# Fitting a minibinder to a phosphoribosyltransferase surface

The binder covers a mixed surface on its target, a phosphoribosyltransferase domain-containing protein. Helices supply a largely hydrophobic face, strands run beside it, and loops add aromatic and polar side chains. The 93-residue minibinder meets this surface mainly with its second and third helices.

Target sequence: MEKLIYTWEQQIDDTNLICEKIEADGFKPDVIVGISRGGLIPGVMISHKLNIPFKPVHASTRDFPHWENYLPKSNDSKVLIVDDICDSGETFERLSNYIKDNINHDCDVRFSALWWNNECDFEPHYYTRDLAKDSEPVWIFFPHENWWEGSIS

Starting binder: HHNHEGETPEEVEERAEELLEKAEELIEEVEALPPDRLADVLILAVQQQMSNVREYRDDPKALKAIADIFEDAVEILENHKAQLEAEQAAAAQ

Computed backbone of the complex, before any changes:
């Protein structure tokens, strides 16, 4: 399996491009929801550059009940969910359904990822890179996950 | 850092306070180094979690989730500081 090093500089540049795509689309979120860990840095960057409040959530699907206290409020009508990669879309879909079902049924929930698996049925609204996970498998070394191993940095 | 299972609300609060103190010192140390674009982004991420800790201090479930994320952000900044210090030392040779 081929290995690809994804650097902090690449992630910063890609996140700036995501912000440009959001602005060009005219979408103005009321809140940015970053899925930790991979969505933490790009989510905070988007939040700061666009001057929109940020709320982090832990990525474990088992922990969705623990997210209730800091998820979007009932009067937030536009939400951007941010992660580093959209592999299957499962986490995006479950969080979006939770928001719509339990908080605001009319919420416009959109999705941003740095990387998109273009072989899944779920396509995020904003992304910069894509991969074909099954056809051309690549192991991506994200900067937040592998900095301590030494061989990548 | 994944060894926080079974943590009491009081232990979560203590860990969050220790992380706040560590983060304040770490930001100061990084700001004393030459300007660095990635460092600025990481400091912002850490400061955002410091704000979240303070906002949710009285909600133990939220605080635990926030403290876990905060610890991750602090570690990422700490690792980057070490890289900057190593680069600075190498440049001085």
């Amino acid at each position: 399996m081929e290995k690809l090093i994804y650097t902090w500089e690449q992630q910063i540049d890609d996140t700036n491009l995501i912000c440009e795509k959001i602005e060009a689309d005219g979408f103005k979120p009321d809140v940015i929801v970053g899925i930790s860990r991979g969505g933490l840095i790009p989510g905070v960057m988007i939040s700061h550059k666009l001057n929109i409040p940020f709320k982090p959530v832990h990525a474990s699907t088992r922990d969705f009940p623990h997210w209730e206290n800091y998820l979007p409020k009932s009067n937030d009508s536009k939400v951007l969910i941010v992660d580093d990669i959209c592999d299957s879309g499962e986490t995006f879909e479950r969080l979006s359904n939770y928001i719509k079902d339990n908080i605001n049924h009319d919420c416009d929930v959109r999705f941003s990822a740095l990387w998109w698996n273009n072989e899944c049925d779920f396509e995020p609204h904003y992304y910069t890179r894509d991969l074909a996970k099954d056809s051309e498998p690549v192991w991506i070394f994200f900067p937040h996950e592998n900095w301590w191993e030494g061989s990548i940095s | 850092h994944h060894n926080h299972e079974g943590e009491t609300p009081e232990e979560v609060e203590e860990r969050a306070e220790e992380l706040l103190e560590k983060a304040e010192e770490l930001i100061e140390e990084v700001e004393a180094l030459p300007p660095d674009r990635l460092a600025d982004v990481l400091i912002l991420a850490v400061q955002q979690q410091m704000s979240n800790v303070r906002e949710y201090r009285d909600d133990p479930k939220a605080l635990k989730a926030i403290a876990d994320i905060f610890e991750d952000a602090v570690e990422i900044l700490e690792n980057h500081k070490a890289q900057l210090e190593a680069e600075q030392a190498a440049a001085a040779q």

Every structure and binding change here is a computational prediction, not an experimental observation. Each variant makes one substitution in the incumbent, the best design so far, and is compared with it.

## The helical face and neighboring strands

Q: What happens when binder alanine 45, in helix 2, changes to valine?

A: Predicted binding is stronger, and this variant becomes the incumbent. Alanine touches only target Val44, while valine also reaches Ile41. Its branched side chain probably fills hydrophobic space that a methyl group leaves empty.

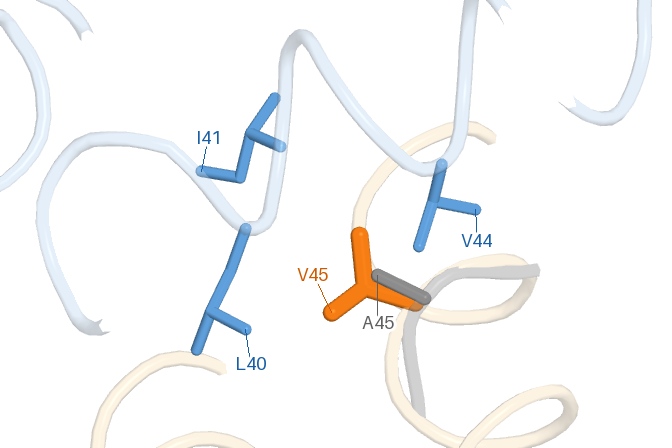
Alanine 45 to valine beside target Leu40, Ile41 and Val44, with the old side chain gray, the new one orange and target residues blue. Here and below, any dashes link polar atoms that lie close in one sampled model; only those that persist from model to model count as bonds in the text.

Q: What about isoleucine 69 to phenylalanine, in helix 3?

A: Predicted affinity decreases, so isoleucine stays. Both residues meet target Ser36, Pro56, Val57 and His58, but phenylalanine loses Leu40. The rigid ring may fit poorly, even though binder Val45 picks up target Leu40 and binder Arg37 gains a salt bridge to target Glu9.

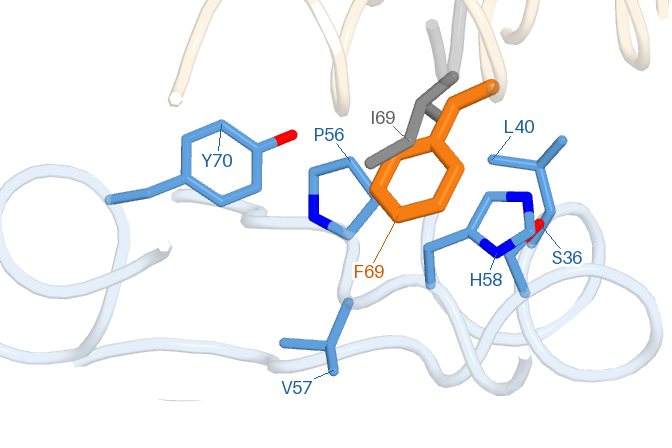
Isoleucine 69 to phenylalanine among target Ser36, Leu40, Pro56, Val57 and His58.

Q: How does isoleucine 66 to leucine, on the same helix, fare?

A: Predicted binding is much stronger, and leucine is carried forward. Isoleucine only grazes target Tyr70, whereas leucine rests against both Tyr70 and Pro56. The two are isomers, so the difference presumably lies in shape.

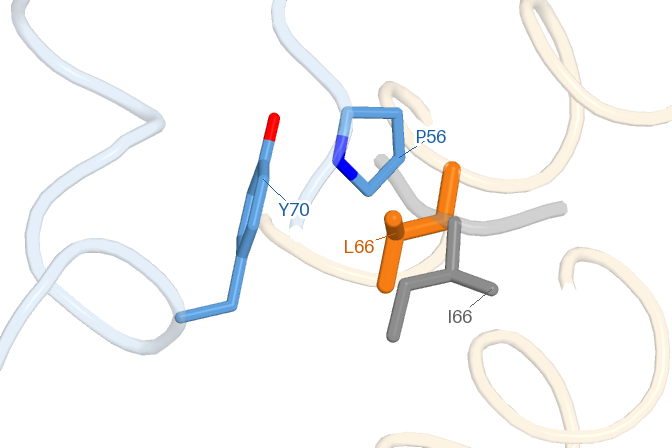
Isoleucine 66 to leucine beside target Pro56 and Tyr70.

## Helix 3 and the target's loops

Q: What follows from changing binder aspartate 72 to serine?

A: The substitution is computed to be unfavorable and is dropped. Serine still touches target Arg37 but loses aspartate's salt bridge to it. With no new polar interaction in exchange, that loss is the likely cost.

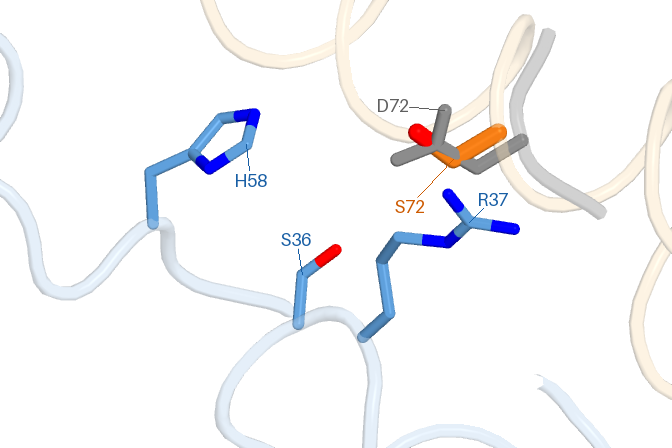
Aspartate 72 to serine near target Ser36, Arg37 and His58.

Q: And binder leucine 66 to tyrosine?

A: Predicted binding is weaker, so leucine remains. Tyrosine keeps the contacts with target Pro56 and Tyr70, but binder Tyr56 and Ala62 both lose touch with Tyr70. The larger ring may displace its neighbors, outweighing a new contact between binder Arg37 and target Trp8.

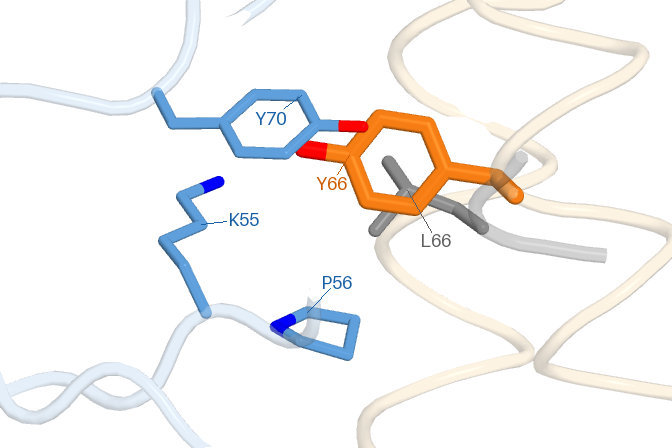
Leucine 66 to tyrosine near target Lys55, Pro56 and Tyr70.

Q: What does lysine 61 to leucine do, early in helix 3?

A: Predicted affinity is essentially unchanged, and the incumbent stands. Either side chain lies against target His66, suggesting that this contact does not need a positive charge.

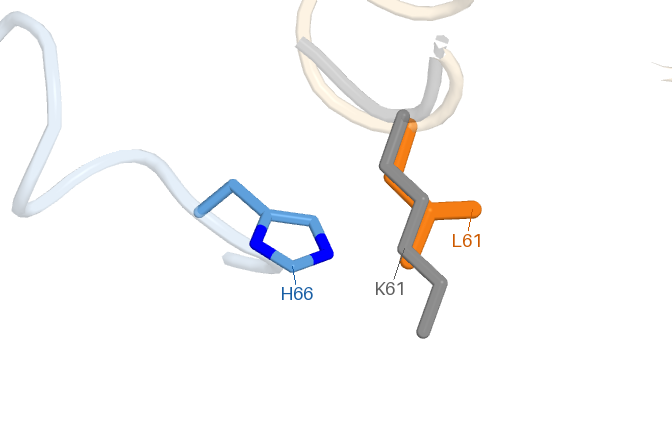
Lysine 61 to leucine beside target His66.

Q: How does binder aspartate 72 to glutamine compare?

A: It is computed to be about neutral, so aspartate stays. Glutamine gives up the salt bridge but still touches target Arg37, and it hydrogen-bonds to target Ser36. Unlike serine, it appears to replace one polar interaction with another.

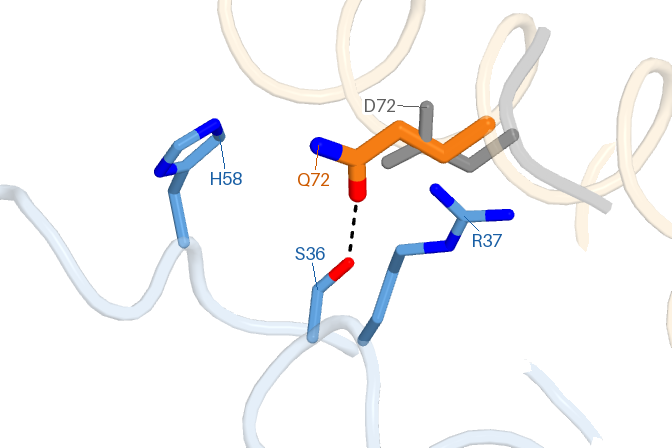
Aspartate 72 to glutamine near target Ser36, Arg37 and His58.

## The hydrophobic center and its rim

Q: What if helix 2 takes the reverse substitution, valine 45 to alanine?

A: Predicted affinity decreases sharply, and valine is retained. Alanine keeps target Val44 but cannot reach Ile41, which supports the idea that spanning both hydrophobic residues matters.

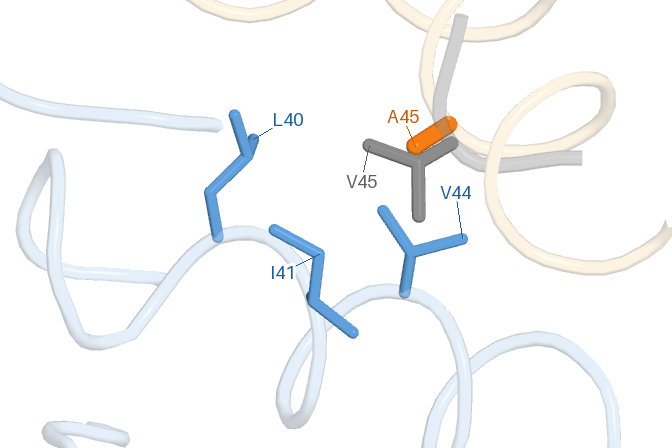
Valine 45 to alanine beside target Leu40, Ile41 and Val44.

Q: What comes of aspartate 68 to proline, within helix 3?

A: Predicted binding stays about level, and proline is not adopted. Neither residue contacts the target consistently. Nearby, binder Ala65 gains target His66 while binder Ala62 loses target Tyr70. Proline usually strains a helix, and the contacts do not explain its tolerance here.

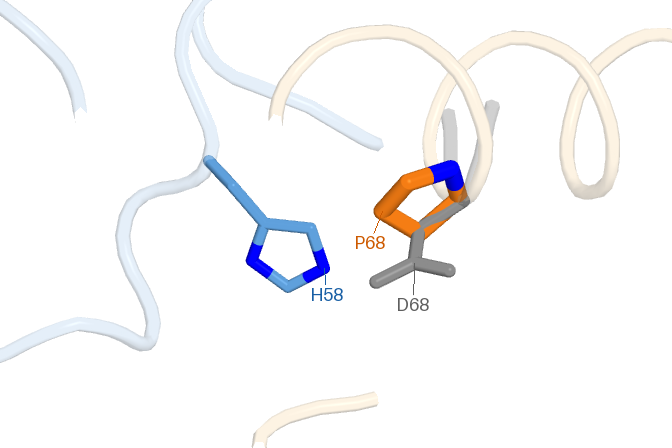
Aspartate 68 to proline, shown with target His58.

Q: How does a charge reversal, binder lysine 61 to glutamate, turn out?

A: Predicted affinity hardly moves, so lysine stays. Glutamate only brushes target His66, where lysine rests against it. With positive, negative and hydrophobic residues performing alike, this position seems to contribute little.

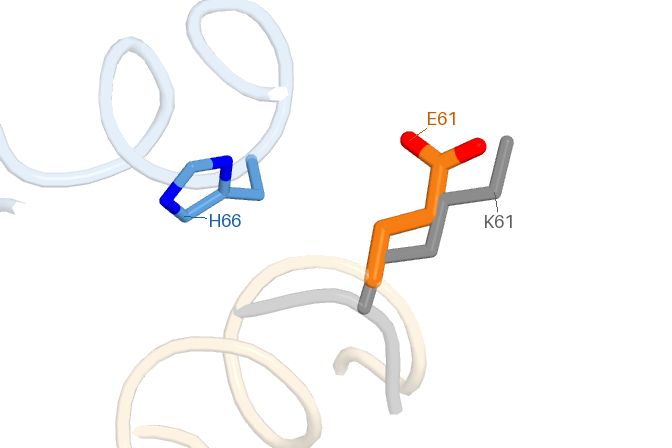
Lysine 61 to glutamate beside target His66.

Q: What about leucine 44 to valine, in helix 2?

A: Predicted binding is weaker, and the incumbent holds. Both residues touch target His48, and binder Asn52 even gains a contact with target Pro56, so the contacts offer no clear explanation. Valine's shorter reach or lower helix propensity could be responsible.

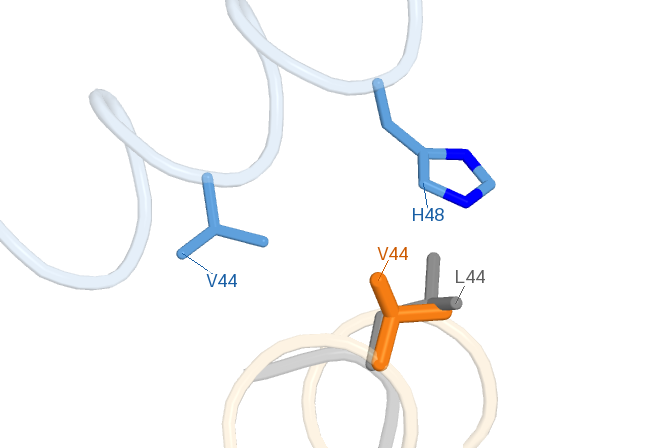
Leucine 44 to valine near target Val44 and His48.

Q: What happens with binder isoleucine 69 to valine?

A: The change is computed to be roughly neutral, and isoleucine remains. Valine loses target Val57 but keeps Ser36, Pro56, His58 and, unlike phenylalanine, Leu40. Gains elsewhere may compensate: binder Arg37 meets target Trp8, binder Leu38 meets target His144, and binder Asp72 hydrogen-bonds to target His58.

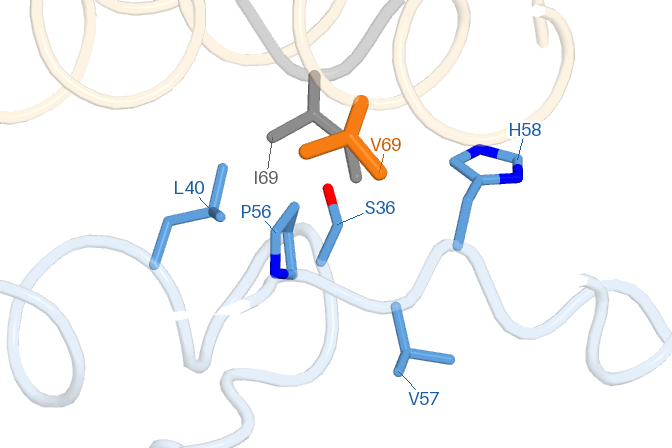
Isoleucine 69 to valine among target Ser36, Leu40, Pro56, Val57 and His58.

Q: And alanine 62 to lysine, near the start of helix 3?

A: Predicted binding is far weaker, so alanine stays. Alanine sits against target Tyr70, while lysine meets Asn69 instead. Binder Tyr56 also loses target Tyr70, although binder Ala65 gains target His66. The long, charged side chain probably disrupts close packing around the target's tyrosine.

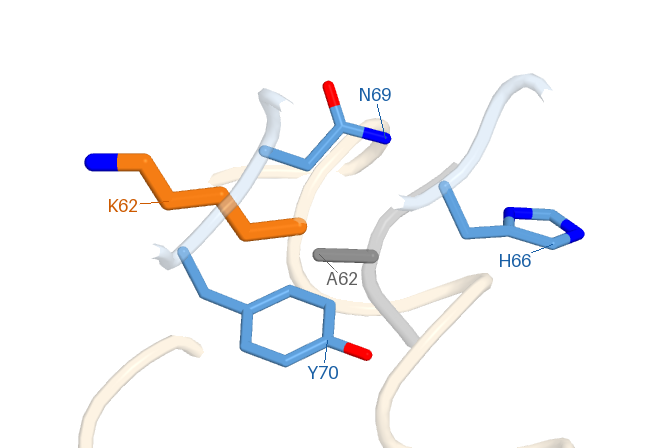
Alanine 62 to lysine near target His66, Asn69 and Tyr70.

## Around the target's aromatic residues

Q: What does leucine 38 to glycine do, early in helix 2?

A: Predicted affinity increases greatly, making this variant the incumbent. Leucine leans on target Trp8. Glycine scarcely touches it, but binder His80, in helix 3, now meets that ring. Removing the side chain may let the binder settle differently against the tryptophan.

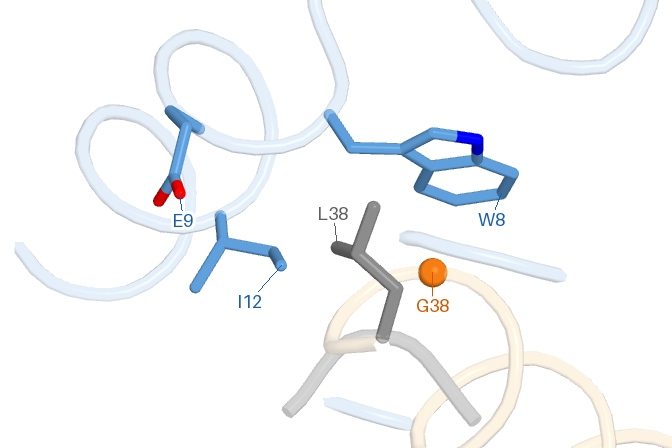
Leucine 38 to glycine near target Trp8, Glu9 and Ile12.

Q: How does glutamine 48 to glutamate fare, farther along helix 2?

A: Predicted binding is much the same, and glutamine is kept. Both touch target Val44 and Phe54. Target Lys55 gains a hydrogen bond with binder Asn52 and a salt bridge with binder Glu55, but loses its hydrogen bond with binder Tyr56. Binder Val41 also loses target Trp8, and these shifts may cancel out.

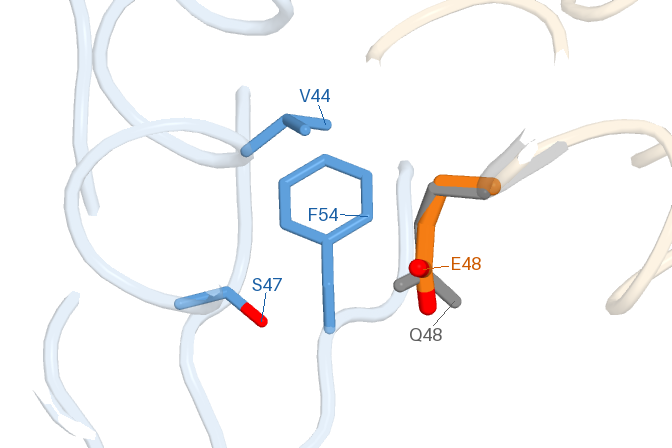
Glutamine 48 to glutamate near target Val44, Ser47 and Phe54.

Q: What follows from leucine 66 to valine, in helix 3?

A: Predicted affinity is about unchanged, so leucine stays. Valine keeps target Tyr70 but loses Pro56. Binder Asn52 gains a hydrogen bond to the backbone of target Phe54, while binder Tyr56 loses its bond to target Lys55. Reaching Pro56 from here thus seems dispensable in this incumbent, and may not fully explain leucine's earlier advantage over isoleucine.

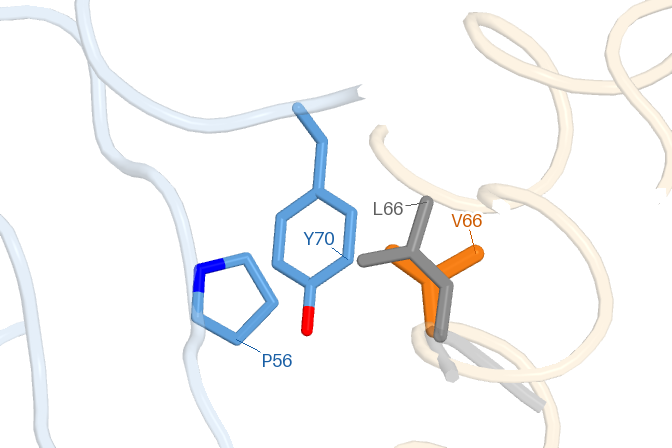
Leucine 66 to valine beside target Pro56 and Tyr70.

## The interface as a whole

The best design carries alanine 45 to valine, isoleucine 66 to leucine and leucine 38 to glycine. Its predicted binding is much stronger than that of the starting binder, and its interface is modelled with confidence.

Final binder: HHNHEGETPEEVEERAEELLEKAEELIEEVEALPPDRGADVLILVVQQQMSNVREYRDDPKALKALADIFEDAVEILENHKAQLEAEQAAAAQ

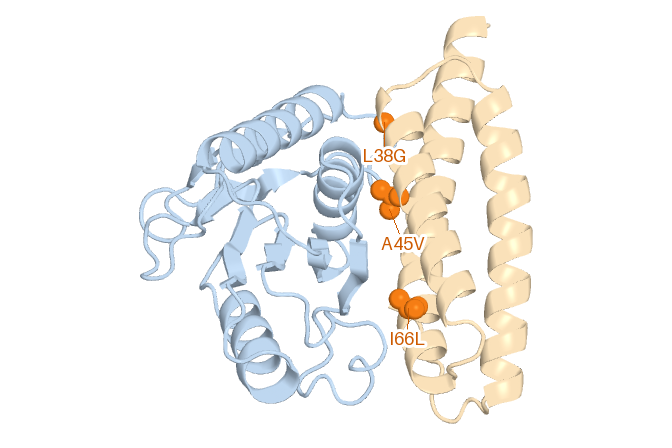
The final complex, with the target pale blue, the binder pale orange and the side chains that differ from the start as orange spheres.

The predictions favor medium-sized aliphatic side chains at the center of this interface. On helix 2, that means valine over alanine at binder position 45, spanning target Ile41 and Val44, and leucine over valine at 44, against target His48. On helix 3, it means leucine or valine at 66, against target Tyr70, and isoleucine or valine at 69, reaching target Leu40 and the neighboring strand.

Around that center, they favor small residues beside the target's rings: glycine at binder position 38 near Trp8, and alanine at 62 near Tyr70. Binder position 72 suits a polar side chain that can bond to target Arg37 or Ser36, while 61 and 68 tolerate the substitutions tried. The predictions argue against tyrosine at 66, phenylalanine at 69, serine at 72 and especially lysine at 62, and they rank isoleucine at 66 and leucine at 38 well below their replacements.